A binder at this site had to satisfy two kinds of chemistry at once: a helical stretch crowded with acidic side chains, and nearby aromatic and aliphatic surface that called for close nonpolar packing. The target was an addiction module antidote protein of the HigA family, and the binder was an antibody Fv. All structures and outcomes here were predicted, and none rests on a binding measurement.

Target sequence: MTDFTTFETPAPHPGEHLREDYLPDYGLTAGALARAMGLKDRTRIERLIREKQPVTADTALRLARVFGTSADFWINLQTTHDLSKAAIAARDDLAKIQPLAPR

Starting design: VH: QVQLKQSGPGLVQPSQSLSITCTVSGFSLLRYIVHWVRQSPGKGLEWLGLIFQGLIKEYSPAFISRLSISEDNSKSQVFFKMNSLQADDTAIYFCARSYKTPPRGAMDYWGQGTSVTVSS VL: DIVMTQSQKFMSTTVGDRVSITCKASQNVNNFVAWYQQKPGQSPKLLIYSASNRHTGVPDRFTGSGSGTDFTLTISNMQSEDLADYFCQQYSNLSTLTFGGGTKLEIK

Folding the sequences together gives this model.
């Protein structure tokens, strides 16, 4: 079980992985990726690489087909980012929460 | 300097579990995938599975029922556990890293290997 | 399952020669192929990634070529330190990675 409270910095947003690694490594523009994913225009990808929206289930399924991954790969990148960021922001508050005693 | 250092047993009895720890330095487990690969005379190099950022895991279908990979990012450690070992599991077990994108997804640094013998 | 086949298990050569080691994939893997060198008692060392890109520190006498299903590692000007096993590997899908059976180079 991953303990996100030990993170010192947030894990990267999935948009960072796309912007900094996937697009350059495949020689793709945001528009080209959107077309490969079967999207009408590039807006969803542009917002994702600016980290202005999360990877949704639909986006994860489409990225998985394009890049030969599981959809879980993209969902878990998002989950790891969200949990690590939240754990850092709330570290002191989370430390005060006690388990409930059995009834 | 990028290093992967392995610890673990040499001799295991049939039906027992194998546990190996891969301690990494010179890179972040948030940026690189860690794979497990074994090598045996009869079957050569076999990919066993991978872990990335703790939650992202893939297991070879041949091993998924008895293999567990986990990590502790705060200690820079990846843990390999395989259950129900038999004689044909005798092999050298490696951890290795790769970058996350397929164009650069080759395994560029490997651990020193852990030689495992399953006694009859 | 993507099978990587190295049809020659052993090859004999001499210092200074050019040798080519082949690897065939059972289906299209684009250029997502790596080549590794392994000397006795050592871990594999990456030579080539993406079918044709040399890894850092690899001498330029090592050349990778091919795409799709047919791949070749060529060693020009063979040196005695190139005695090793050589393995190809596909990594086109993170859910399944597979290695070739290996080719052992021997110097006469």
């Amino acid at each position: 079980m991953t303990d996100f409270t030990t993170f010192e910095t947030p894990a990267p947003h999935p948009g960072e992985h796309l912007r900094e690694d996937y697009l350059p490594d495949y020689g793709l523009t945001a528009g080209a990726l959107a077309r490969a994913m079967g999207l009408k225009d590039r807006t969803r990808i542009e917002r994702l690489i600016r980290e202005k929206q999360p990877v949704t289930a639909d986006t994860a399924l489409r990225l998985a087909r394009v890049f030969g991954t599981s959809a879980d790969f993209w969902i878990n990148l998002q989950t790891t980012h969200d949990l690590s960021k939240a754990a850092i922001a709330a570290r002191d508050d989370l430390a005060k929460i006690q388990p409930l005693a059995p009834r | 300097q990028v290093q992967l250092k392995q610890s673990g047993p040499g001799l295991v009895q049939p039906s027992q579990s194998l546990s190996i720890t891969c301690t990494v330095s010179g890179f972040s487990l948030l940026r690189y995938i860690v794979h497990w690969v074994r090598q045996s005379p009869g079957k050569g190099l076999e990919w066993l599975g991978l872990i990335f950022q703790g939650l992202i895991k893939e297991y070879s279908p041949a091993f998924i029922s008895r293999l567990s990979i986990s990590e502790d990012n705060s200690k820079s450690q990846v843990f390999f556990k395989m259950n129900s070992l038999q004689a044909d599991d005798t092999a050298i077990y490696f951890c290795a890293r790769s970058y996350k994108t397929p164009p650069r997804g080759a395994m560029d640094y490997w651990g020193q290997g852990t030689s495992v013998t399953v006694s009859s | 399952d993507i099978v990587m086949t190295q049809s020659q298990k052993f090859m004999s050569t001499t210092v200074g020669d050019r040798v080519s080691i082949t690897c065939k994939a059972s289906q299209n893997v684009n250029n997502f192929v790596a080549w590794y060198q392994q000397k006795p008692g050592q871990s594999p060392k990456l030579l080539i990634y993406s079918a044709s890109n040399r890894h850092t520190g690899v001498p330029d006498r090592f050349t990778g070529s091919g795409s799709g299903t047919d791949f070749t590692l060529t060693i020009s000007n063979m040196q005695s330190e190139d005695l090793a096993d050589y393995f190809c590997q596909q990594y086109s899908n993170l859910s399944t990675l597979t290695f070739g059976g290996g080719t052992k180079l021997e110097i006469k």

Numbering runs sequentially along each chain, rather than by an antibody scheme. Binder residues carry VH or VL, and residues without a prefix belong to the target. At the start, CDR-H2 lay against F73, N76, L77, T79 and T80, while CDR-H3 faced H17, D21, Y22, D25 and Y26.

## Trial 1: VH Q53G

VH Q53G, in CDR-H2, was predicted to improve binding. The glutamine had packed against T80, whereas glycine hydrogen-bonded to it through the backbone. Elsewhere, VH K100 gained packing on Y22, and VH E58 lost its hydrogen bond to S70. Removing the side chain may have let the loop settle more comfortably against the helix. The substitution was kept.

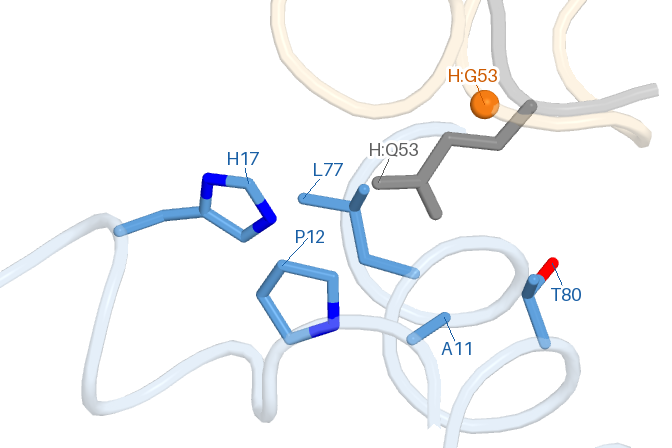
VH Q53G near A11, P12, H17, L77 and T80, with the old side chain in gray, the new one in orange and target residues in blue. Each close-up shows one of several predicted models, with close polar atoms joined by dashes; the text follows the consensus of the predictions, so the two can differ.

## Trial 2: VH F52W

With VH F52W, computed binding went down sharply from the best design so far. Tryptophan kept the phenylalanine's contacts with F73 and L77 and also reached H17. Other contacts appeared, but VH L30 came away from A11 and VH K100 from Y22. The larger ring probably fitted this part of CDR-H2 poorly, despite touching more of the target.

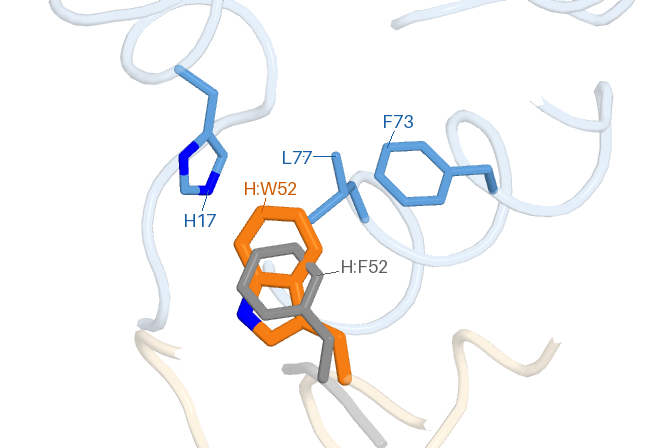
VH F52W with target H17, F73 and L77.

## Trial 3: VH G53L

VH G53L underperformed in silico. Leucine only grazed H17, L77 and T80, and the glycine's backbone hydrogen bond to T80 disappeared, as did the salt bridge from VH R31 to E16. Contacts gained elsewhere did not compensate. The added bulk seemed to disturb the neighborhood without finding a pocket.

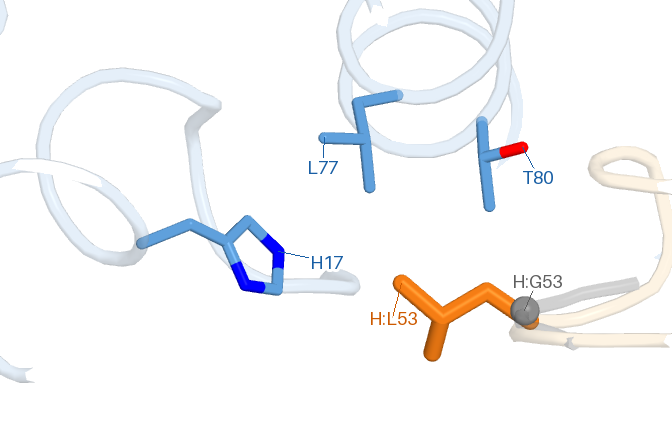
VH G53L beside target H17, L77 and T80.

## Trial 4: VH K100M

The design carrying VH K100M, in CDR-H3, was predicted to bind much worse. Lysine had packed against H17, D21 and Y22, with a salt bridge to D21 and a backbone hydrogen bond to Y22. Methionine touched only P12, and the pose shifted, costing VH F52 its contact with F73 and VH Y99 its hydrogen bond to D21. Since methionine is similarly long but neutral, the charge likely helped anchor the loop.

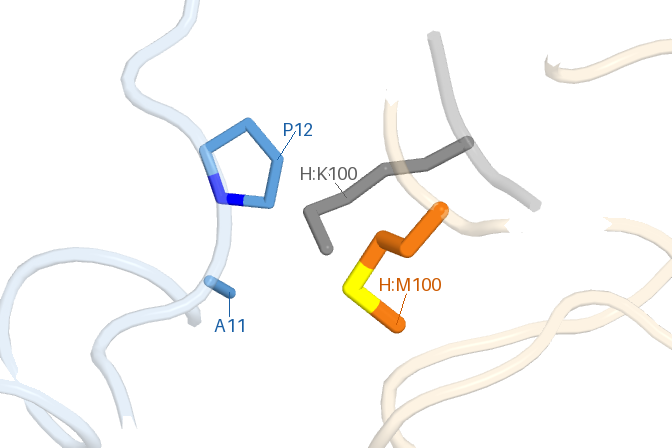
VH K100M with target A11 and P12, the old binder laid onto the new pose.

## Trial 5: VH L55E

VH L55E was predicted to impair binding severely. This CDR-H2 leucine had nestled against F4, N76 and T79. Glutamate still touched F4 but exchanged the two helix contacts for packing and hydrogen bonds at T2. Polar bonds to the target's N-terminal end were apparently a poor substitute for nonpolar packing on the helix.

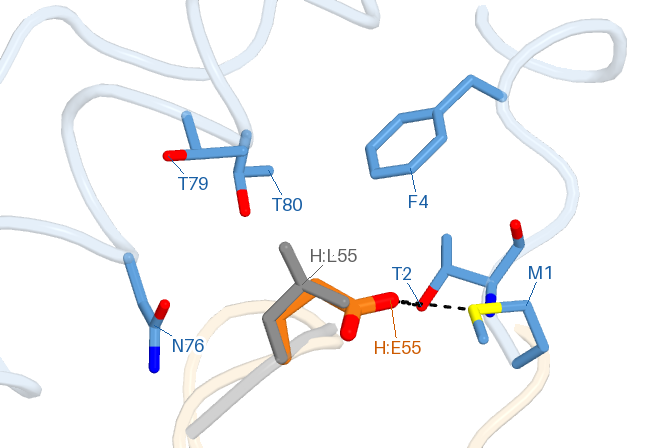
VH L55E among target M1, T2, F4, N76, T79 and T80.

## Trial 6: VH K100Y

VH K100Y underperformed by a wide margin in silico. No reliable pose emerged, so the tyrosine's contacts could not be read. Like methionine, it lacked the positive charge that had paired with D21, consistent with a need for lysine's chemistry here.

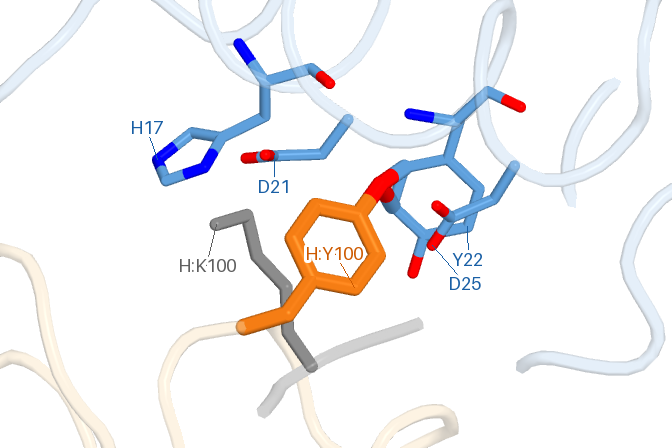
VH K100Y with target H17, D21, Y22 and D25.

## Trial 7: VH P102R+R104K

Computed binding went up with VH P102R+R104K, both in CDR-H3. The proline had simply packed on Y26. The arginine replacing it hydrogen-bonded to Y26 through its own backbone and also bonded to the backbone of F67. At VH position 104, lysine kept the packing and salt bridge with D25 but gave up the old arginine's bridge to D21. VH P103 also lost contact with D25. The new hydrogen bonds and extra positive charge plausibly suited this acidic region, but neither substitution was tested alone. Both were carried forward.

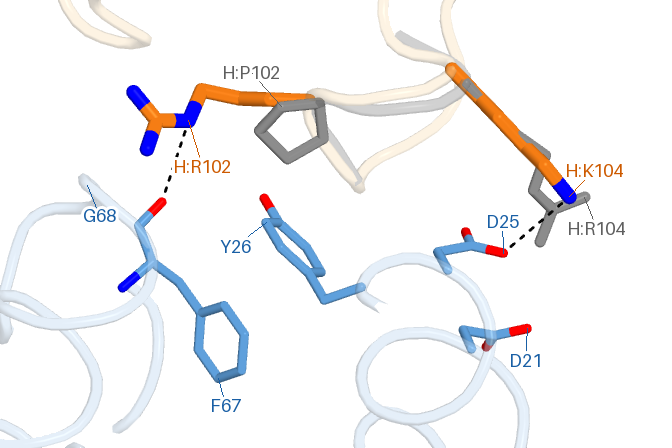
VH P102R+R104K with target D21, D25, Y26, F67 and G68.

## Trial 8: VH L55I

Against the new best design so far, VH L55I was predicted to bind far worse. Leucine by then touched F4, N76, T79 and T80, and isoleucine retained only N76 and T79. The two are isomers, so shape probably mattered as well as hydrophobicity: isoleucine branches closer to the backbone and presents a different tip.

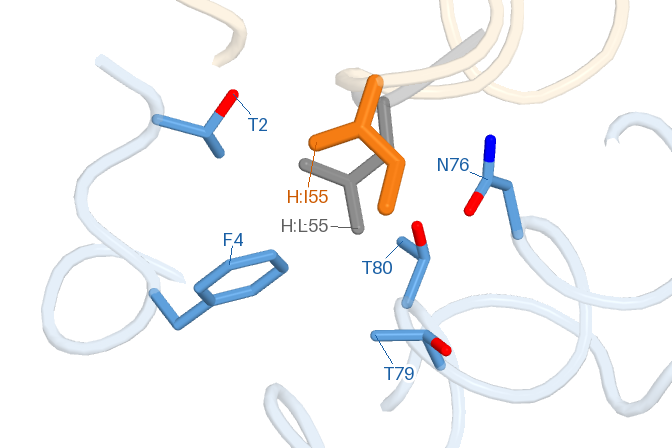
VH L55I near target T2, F4, N76, T79 and T80.

## Trial 9: VH L55S

Computed binding dropped steeply with VH L55S. Serine replaced all the leucine's packing with a hydrogen bond to T80, while the backbone bonds from VH G53 to T80 and VH R102 to Y26 were lost. Every replacement at this position had lost part of the contact spanning F4 and the helix, suggesting that leucine's value lay in bridging them.

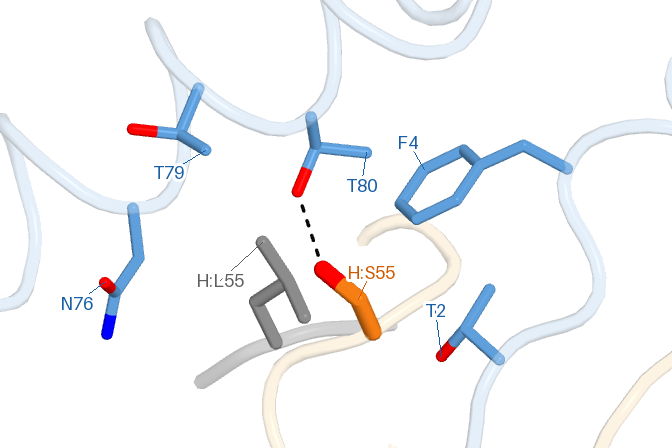
VH L55S near target T2, F4, N76, T79 and T80.

## Trial 10: VH P103M

VH P103M was predicted to impair binding. Methionine packed on both D25 and Y26, where this CDR-H3 proline had touched only Y26, but neighboring VH R102 lost its backbone hydrogen bond to Y26. Proline's ring restricts the backbone and may have held the loop in position for that bond.

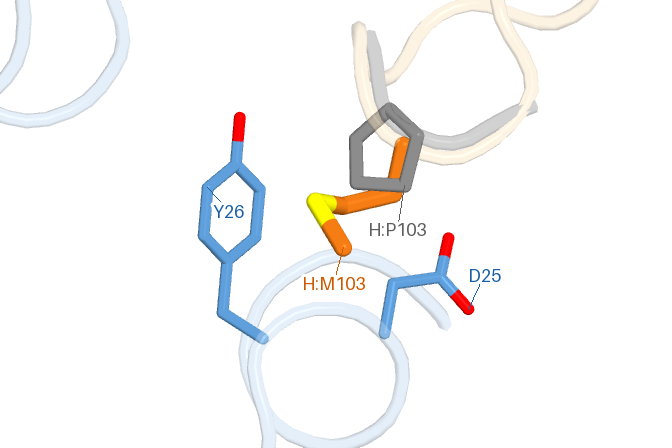
VH P103M against target D25 and Y26.

## Trial 11: VH P103S

Computed binding went down with VH P103S. Serine merely brushed D25 and Y26, and VH T101 lost its packing on D21, although VH R31 picked up P12. The backbone bond from VH R102 to Y26 vanished again. The same loss with a long nonpolar residue and a small polar one pointed to proline's rigidity as the useful property.

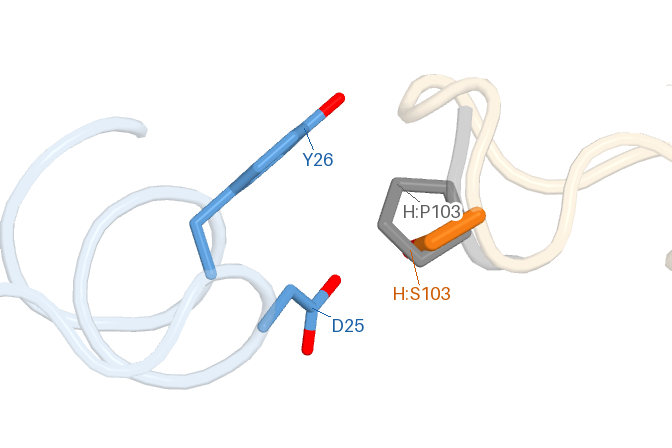
VH P103S against target D25 and Y26.

## Trial 12: VH I56V

VH I56V, in CDR-H2, outperformed the best design so far in silico. Valine, one carbon smaller, packed on the same F73, N76 and L77. The differences lay elsewhere: VH E58 regained its hydrogen bond to S70, and VH R102 added hydrogen bonds to Y26 and the V66 backbone. The smaller side chain may have eased the overall fit, though its own contacts did not explain the gain. It was retained.

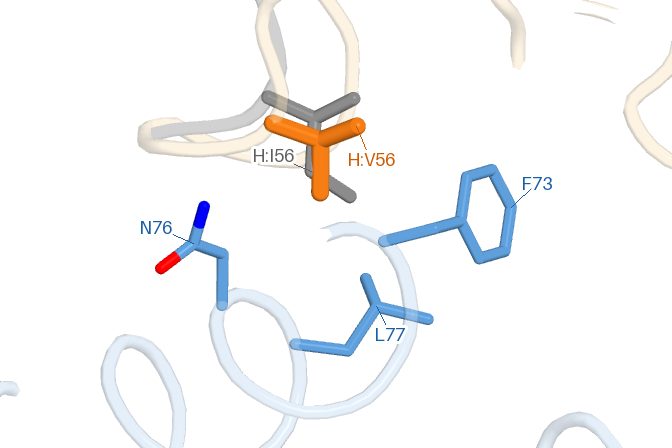
VH I56V with target F73, N76 and L77.

## Trial 13: VH G53Q

Restoring the original glutamine with VH G53Q was predicted to impair binding greatly. It kept the backbone bond to T80, added a hydrogen bond to H17 and packed on L77, so the contacts alone did not account for the drop. Glutamine and leucine had both fared worse than glycine, implying that this spot needed either room or glycine's backbone freedom.

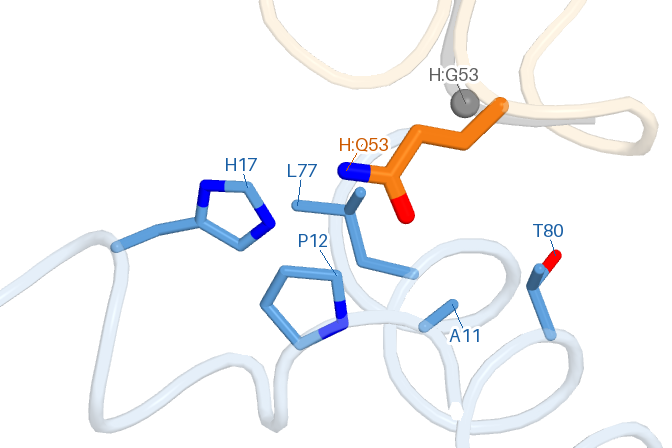
VH G53Q near target A11, P12, H17, L77 and T80.

## Trial 14: VH E58S

With VH E58S, the design was predicted to bind much worse. The CDR-H2 glutamate had hydrogen-bonded to S70, while serine, presumably too short, made no lasting target contact. That bond had been lost in trial 1 as computed binding rose, so it may not explain the whole penalty.

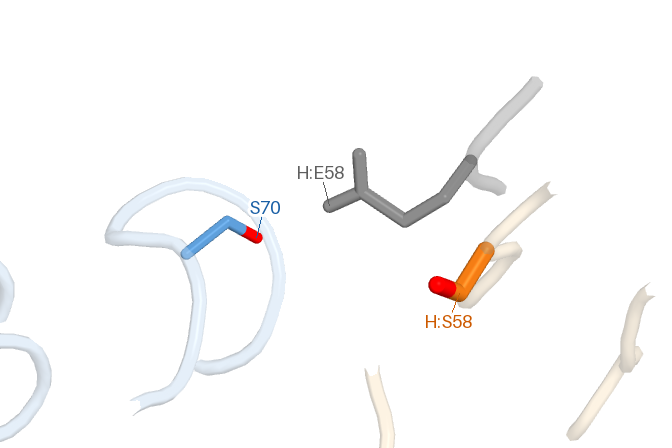
VH E58S with target S70.

## Trial 15: VH Y99R

VH Y99R, in CDR-H3, markedly underperformed in silico. Tyrosine had packed against D21 and hydrogen-bonded to it. Arginine formed a salt bridge to D25 instead, and VH R102 lost its bonds to Y26 and V66. Even beside acidic residues, another positive charge apparently could not replace a ring that may have helped organize the loop.

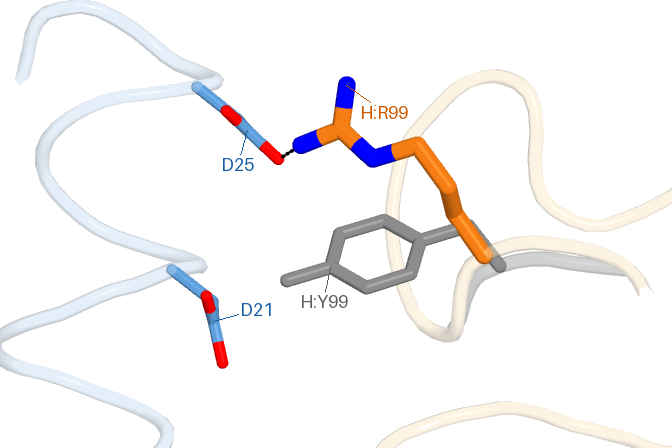
VH Y99R with target D21 and D25.

## What this target wants

The best design overall came from trial 12 and carried VH Q53G+I56V+P102R+R104K. It was predicted to bind far better than the start, with a confidently modelled interface.

Final design: VH: QVQLKQSGPGLVQPSQSLSITCTVSGFSLLRYIVHWVRQSPGKGLEWLGLIFGGLVKEYSPAFISRLSISEDNSKSQVFFKMNSLQADDTAIYFCARSYKTRPKGAMDYWGQGTSVTVSS VL: DIVMTQSQKFMSTTVGDRVSITCKASQNVNNFVAWYQQKPGQSPKLLIYSASNRHTGVPDRFTGSGSGTDFTLTISNMQSEDLADYFCQQYSNLSTLTFGGGTKLEIK

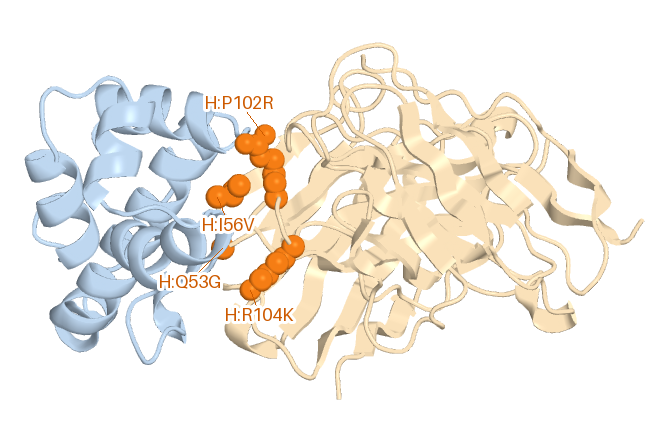
The final complex, with the target in pale blue, the binder in pale orange and side chains that differ from the start as orange spheres.

In CDR-H2, the predictions favored closely fitted nonpolar residues: VH F52 and VH V56 on F73 and L77, and VH L55 spanning F4, N76 and T79. They also favored glycine at VH position 53 beside T80, and VH E58 reaching S70.

In CDR-H3, they favored VH Y99 and positively charged VH K100 at D21, with rigid VH P103 on Y26. VH R102, bonding to Y26 and the V66 and F67 backbone, and VH K104, paired with D25, were supported only as a pair. VH L30 near F7, VH R31 at E16, VH T101 at D25 and VL L94 on F73 also contributed contacts but were never varied.

The predictions argued against extra bulk at VH positions 52 and 53, polar or differently branched residues at VH 55, a short side chain at VH 58, arginine at VH 99, neutral replacements at VH 100 and loss of the proline at VH 103. Added contacts or charges were not enough on their own, and the favored designs preserved the fit of both loops together.